# Designing a minibinder against peptidoglycan-recognition protein LB

A phenylalanine, set on a helix among charged side chains, was the most distinctive residue of this site on peptidoglycan-recognition protein LB from Drosophila melanogaster. Nearby target loops offered a tyrosine, a methionine and an arginine to a helical minibinder of 65 residues.

Target sequence: QHMQQANLGDGVATARLLSRSDWGARLPKSVEHFQGPAPYVIIHHSYMPAVCYSTPDCMKSMRDMQDFHQLERGWNDIGYSFGIGGDGMIYTGRGFNVIGAHAPKYNDKSVGIVLIGDWRTELPPKQMLDAAKNLIAFGVFKGYIDPAYKLLGHRQVRDTECPGGRLFAEISSWPHFTHINDTEGVSSTTAPVVPHVHPQAAAPQKPHQSPPAAPKV

Starting binder: MSKIERALFGLAEVINHGDSKDKKIKEQAKKLVKGVTEKEFYEYLKENNKSLSFFEVFKKLKKLL

In silico complex, binder last:
């Protein structure tokens, strides 16, 4: 069966979205949904696998991450919503509106995007950064991502170097980048005095574990 | 994936998440390295151009077994 690719955006986008069948994903053990649109987008790097530059290699990287998450960790599926390869393609992980396993406390209200590679000291190639931006724009356009979404790096919500210092510095300049203690991006201080953006009077986190692959060294 | 590759993934998780509060990552990595010898792992890292910093973490975990 041939891979099916679809362009994102309105005909000028160069990023392509590959389906789970395109990269040979295993079936998820179970799927749990959350009601969108997602208020958060969280950027990750894989650290391992390293960056891939051909579509066959990136498909293998997606399969390797899924195998590790599903078979070694016992998770329902690859932990991320989407992966971005060095080939500039977007790979569907769990997809939109499916509870992830990439950021504890955020898995049921975010889109987790992993940029495959180790981005501690190097910036991802332009095609990867563009693909991530195009995916976010697509998600907003389709109503999967809240137009007022907050963009975070994984390190802001977990003790990790993910998404790598160099990539983190880059996304800190992107639209909607938010400090974790800034409930709507109003302040850079550590005093979260506006609970409007954080309606966590209850802990809506689903019970599956979510230590996403986040790189170091 | 081979057992050496699975050990490498587990070690990458320890390096990336290190620390502290998530003992499950460290415990899983210990299980994954248990069946891999120091010689096998070192040779794999060299043959595949992987950082030898993985070897230092590997040795630390092997000592905990």

All structures and binding effects described here were computed, and experiments would be needed to confirm them.

At the start, the binder's first helix laid Leu8, Phe9 and Ala12 across a patch that included target Tyr47, Met48 and Phe68. Its second helix lay against target Phe68, Glu72 and Arg73, while the loop between the two helices reached target Arg158. Each variant was made from, and compared with, the best design so far, called the incumbent.

## 1. Asn16→His

Binder Asn16, in the first helix, hydrogen-bonded through its backbone to target Thr160. Histidine here was predicted to be damaging. The variant could not be placed reliably on the target, so no contacts were available to explain the loss.

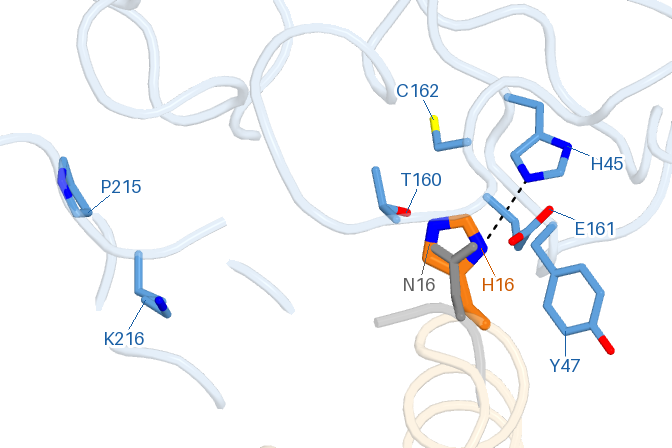
Asn16→His near target His45, Tyr47 and Thr160, with the old side chain gray, the new one orange and target residues blue. Throughout, dashed lines are the polar contacts of just the one model drawn; a bond that most other predictions lack is treated as absent in the text.

## 2. His17→Glu

Next along the helix, binder His17 hydrogen-bonded to target Arg158 and rested against both it and Thr160. With glutamate, the modelled interaction was essentially unchanged, and the incumbent stayed.

Glu17 formed a salt bridge with target Arg158, while binder Asp22 lost its own. One acid may simply have replaced another as the arginine's partner.

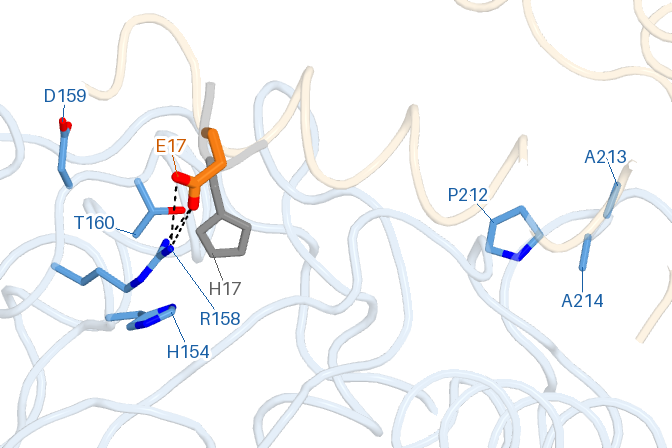
His17→Glu beside target Arg158, Asp159 and Thr160.

## 3. Asn16→Tyr

This mutation put tyrosine in place of binder Asn16, whose backbone bonded to target Thr160. The modelled interaction got weaker. No dependable binding arrangement emerged; the ring may have been too bulky, but that remained a guess.

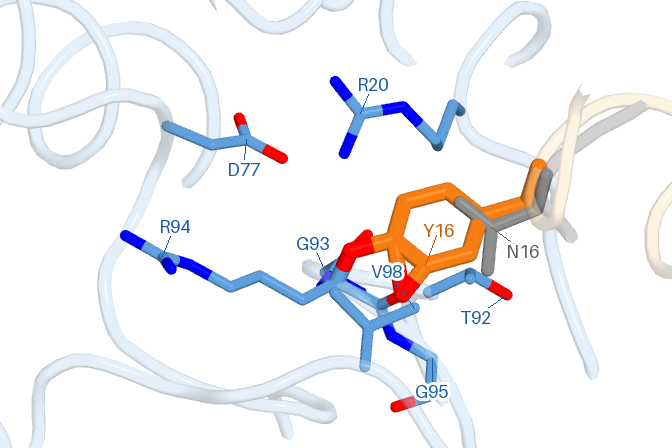
Asn16→Tyr with the binders superposed, showing target Arg20, Asp77 and Arg94.

## 4. Asp22→Gln

In the binder's loop, Asp22 made a salt bridge with target Arg158. Neutral glutamine was predicted to be tolerated, without displacing the incumbent.

Gln22 hydrogen-bonded to target Arg158 and the backbone of Asp159, and binder Lys21 gained a salt bridge to that aspartate. These gains plausibly offset the loss of the original charge pair and of binder Phe54's contact with target Tyr47.

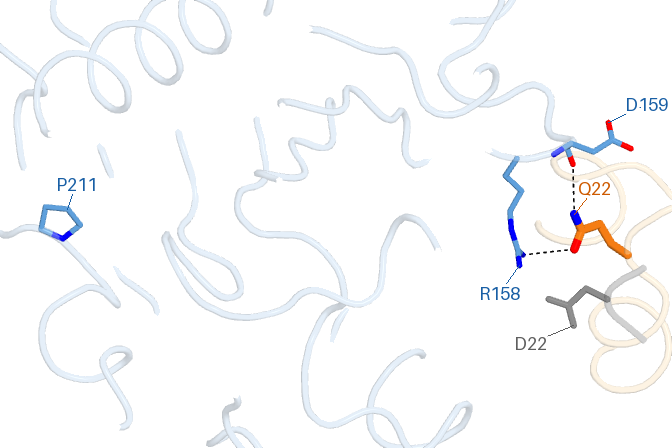
Asp22→Gln with target Arg158 and Asp159.

## 5. Asn16→Gln

Glutamine lengthened binder Asn16, the backbone partner of target Thr160, while keeping its amide. The modelled interaction held steady, and the mutation was not carried forward.

Gln16 preserved the backbone bond, hydrogen-bonded to target His45 and leaned on Tyr47, although binder Asp22 lost its salt bridge. A flexible amide seemed to fit where the rings had not.

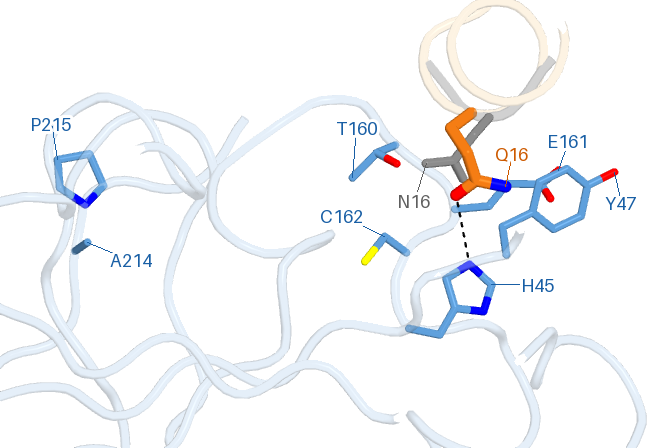
Asn16→Gln among target His45, Tyr47 and Thr160.

## 6. Gln28→Leu

Binder Gln28, in the second helix, hydrogen-bonded to the backbone of target Glu72 and lay against Arg73. With leucine, the modelled interaction got much stronger, and this variant became the incumbent.

Leu28 gave up the hydrogen bond but kept the arginine contact and reached target Phe68. Covering an aromatic ring with a nonpolar side chain probably repaid more than a surface hydrogen bond, for which water competes.

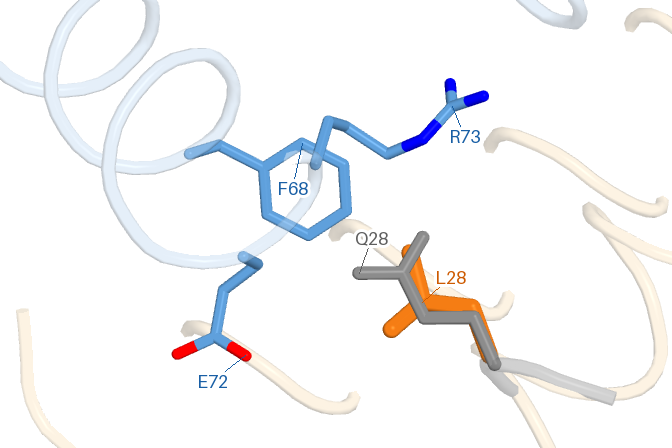
Gln28→Leu facing target Phe68, Glu72 and Arg73.

## 7. His17→Glu

In the Leu28 background, binder His17 touched and hydrogen-bonded to target Arg158 and Thr160. Glutamate was again predicted to be tolerated, with no gain, so histidine stayed.

Glu17 paired with target Arg158, and binder Asn16 gained a hydrogen bond to the backbone of target Cys162. The new polar contacts appeared to be worth about as much as the old.

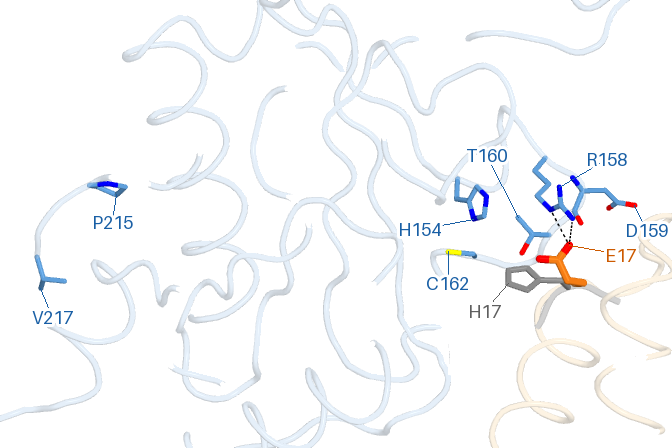
His17→Glu near target Arg158, Thr160 and Cys162.

## 8. Leu32→Arg

One helical turn beyond Leu28, binder Leu32 sat against target Phe68 and Glu72. Arginine was predicted to be severely damaging.

The variant had no trustworthy placement on the target. Although arginine might in principle have paired with Glu72, a charged group was probably a poor cover for Phe68.

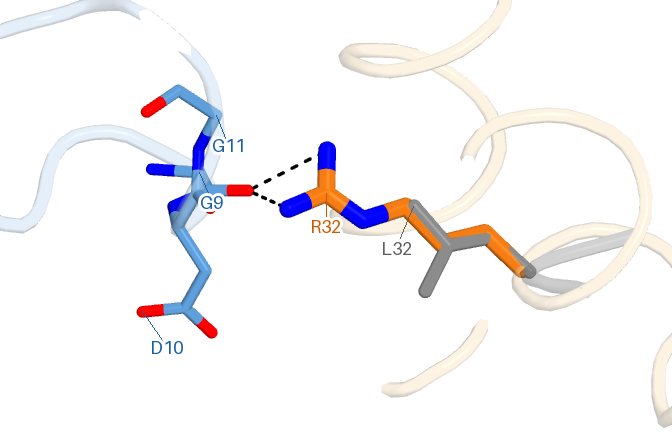
Leu32→Arg with the binders superposed, showing target Gly9, Asp10 and Gly11.

## 9. Ile25→Val

Binder Ile25, in the second helix, only grazed target Arg158. Shortening it to valine probably made the modelled interaction weaker, and the incumbent was retained.

Val25 brushed target Arg73 and Arg158, and binder Lys21 gained a salt bridge to target Asp159. These contacts did not explain the apparent loss.

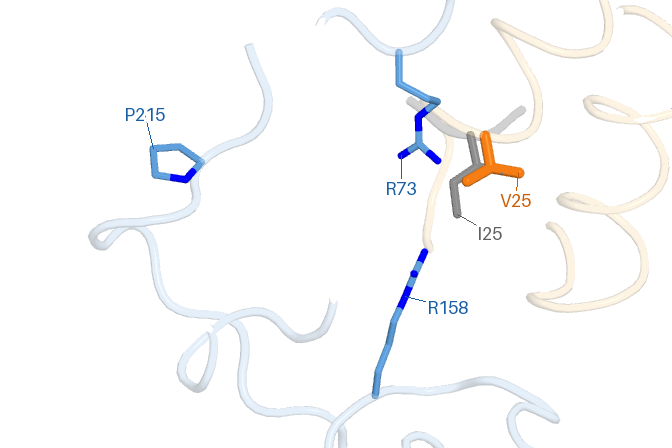
Ile25→Val near target Arg73 and Arg158.

## 10. Asp22→Ser

Serine replaced binder Asp22, the loop's salt-bridge partner for target Arg158. The mutation was predicted to be tolerated, though it was not adopted.

Ser22 had no lasting contact with the target, and binder His17 and Phe54 lost some packing. Together with the glutamine variant, this suggested that the charge at position 22 contributed little.

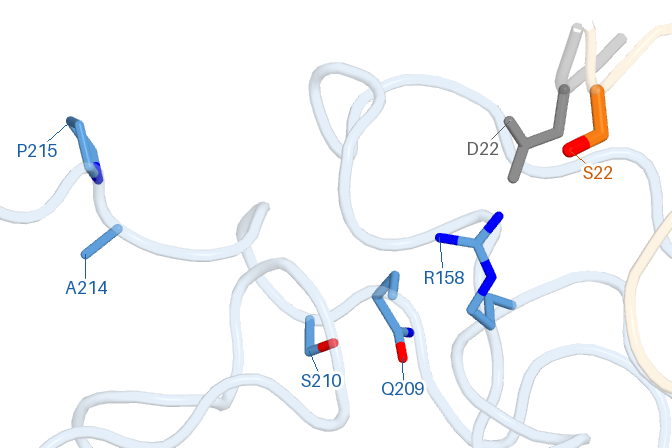
Asp22→Ser with target Arg158, Gln209 and Ser210.

## 11. Glu13→Tyr

From the first helix, binder Glu13 lay against target Phe68 and formed a salt bridge with Arg73. Tyrosine made the modelled interaction far weaker.

Tyr13 still touched both residues, hydrogen-bonded to the arginine and reached the target's C-terminal tail. However, the salt bridge was gone, as were binder Asn16's backbone bonds to target Thr160 and Glu161. Contacts with a probably flexible tail seemed poor compensation.

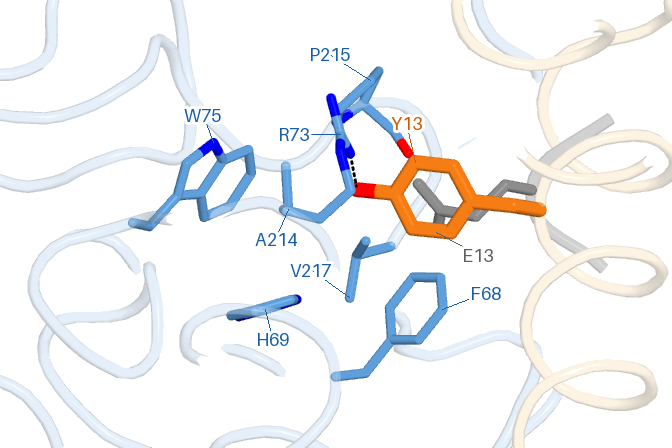
Glu13→Tyr among target Phe68, Arg73, Pro215 and Val217.

## 12. Ile25→Glu

This variant placed an acid at binder Ile25, which made only glancing contact with target Arg158. The mutation was predicted to be advantageous and joined Leu28 in the incumbent.

Glu25 formed a salt bridge with target Arg158, while binder Asp22 lost its bridge. With target Arg73 also nearby, a negative charge probably suited this position better than either isoleucine or valine.

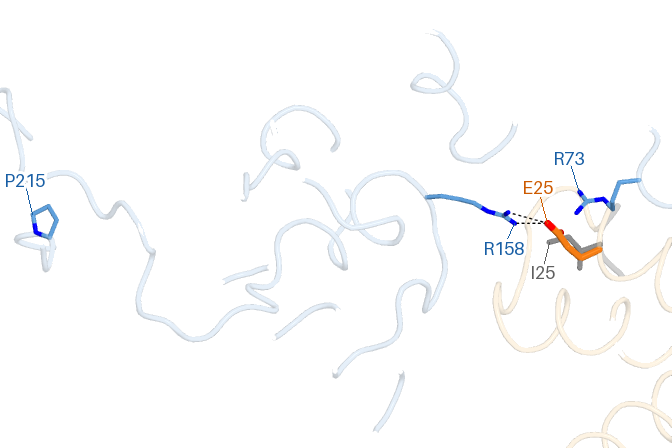
Ile25→Glu beside target Arg73 and Arg158.

## 13. Leu32→Met

In the new incumbent, binder Leu32 rested on target Phe68. With methionine, the modelled interaction got slightly stronger, and the mutation was carried forward.

Met32 touched both target Phe68 and Glu72. The binder also shifted, bringing its Phe9 against target Met65 and its Glu13 into a hydrogen bond with target His69. Unlike arginine, methionine kept the position nonpolar, and its flexibility may have allowed a closer fit.

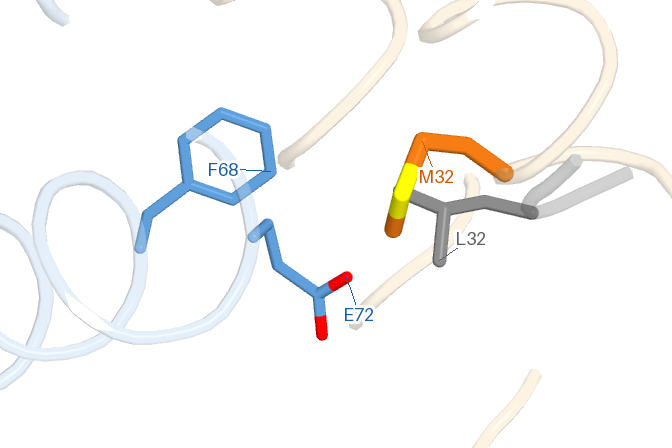
Leu32→Met with the binders superposed, showing target Phe68 and Glu72.

## 14. Ser20→Ile

Binder Ser20, in the loop, lay only just within reach of target Asp159. Isoleucine was predicted to be highly damaging.

Ile20 found no stable partner, and the binder moved, separating its Phe9 from target Asp64 and its Ala12 from target Tyr47. Local contacts did not account for so large an effect; a branched, nonpolar residue may have disfavored the loop's shape.

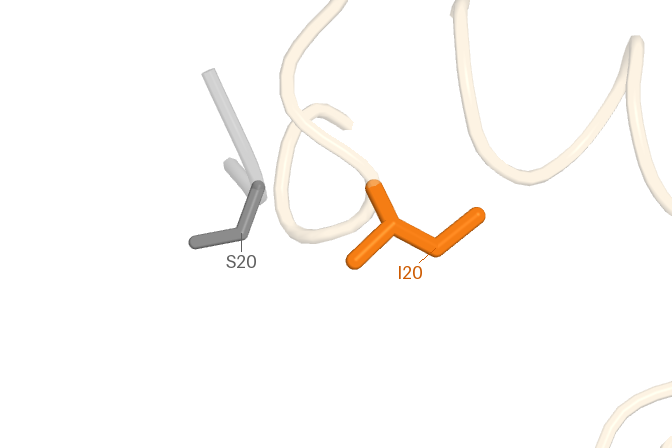
Ser20→Ile with the binders superposed and no target residue near enough to draw.

## 15. Asn16→Ile

By now, binder Asn16 hydrogen-bonded to target His45 and the backbones of His45 and Ser46. It also touched target Tyr47 and Cys162 and bonded through its own backbone to Thr160. The modelled interaction got much weaker with isoleucine.

In a shifted complex, Ile16 contacted target Cys162 and Val217, and its backbone bonded to Arg158. Its side chain could not replace the amide's hydrogen bonds, a likely reason for the loss.

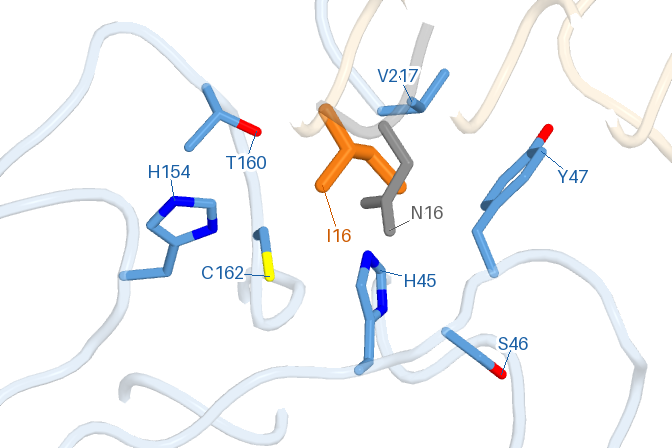
Asn16→Ile among target His45, Ser46, Tyr47 and Cys162.

## 16. Glu13→Ser

Binder Glu13 lay on target Phe68, hydrogen-bonded to His69 and held Arg73 through both a salt bridge and a backbone hydrogen bond. Trimming it to serine was predicted to be strongly damaging.

Ser13 hydrogen-bonded to target Arg73 and touched Val217, while the binder shifted and its Phe9 left target Met65. Since both a large and a small neutral replacement had fared badly, glutamate's charge probably mattered, perhaps along with its reach.

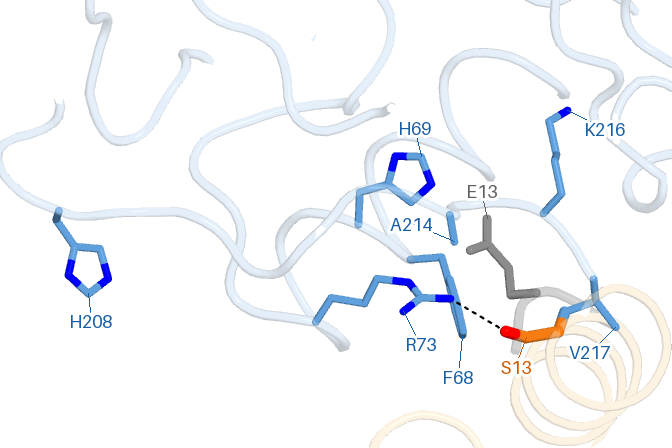
Glu13→Ser near target Phe68, His69, Arg73 and Val217.

## What the target wants from a binder

The best design carried Gln28→Leu, Ile25→Glu and Leu32→Met. Its interface was confidently predicted, and its modelled interaction was far stronger than that of the starting binder.

Final binder: MSKIERALFGLAEVINHGDSKDKKEKELAKKMVKGVTEKEFYEYLKENNKSLSFFEVFKKLKKLL

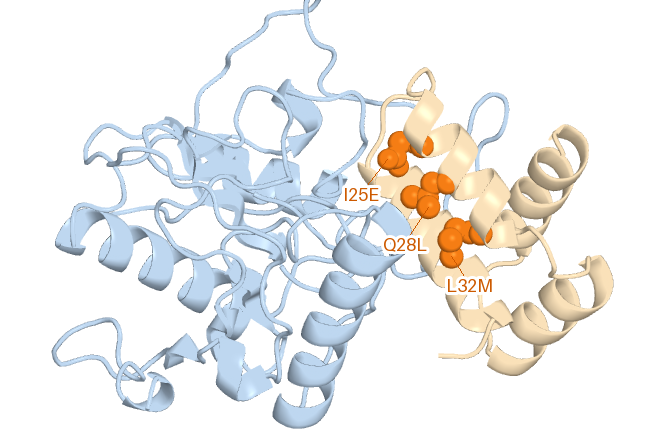
The final complex, with the target pale blue, the binder pale orange and the mutated side chains as orange spheres.

The predictions favored nonpolar cover for target Phe68: leucine at binder position 28, which gave the largest gain, and methionine or, nearly as good, leucine at 32. Binder Leu8, Phe9 and Ala12 extended this surface toward target Tyr47 and Met48, although they were never varied.

Around that patch, the predictions favored glutamate at binder position 13, facing target Arg73, and an amide at 16, facing target His45. They also favored glutamate at 25, whose partner was first target Arg158 and, in the final complex, Arg73. Binder positions 17 and 22 accepted the polar alternatives tried.

The changes to avoid, on these predictions, were arginine at binder position 32, loss of the acid at 13, rings or isoleucine at 16, and isoleucine in place of the loop serine at 20.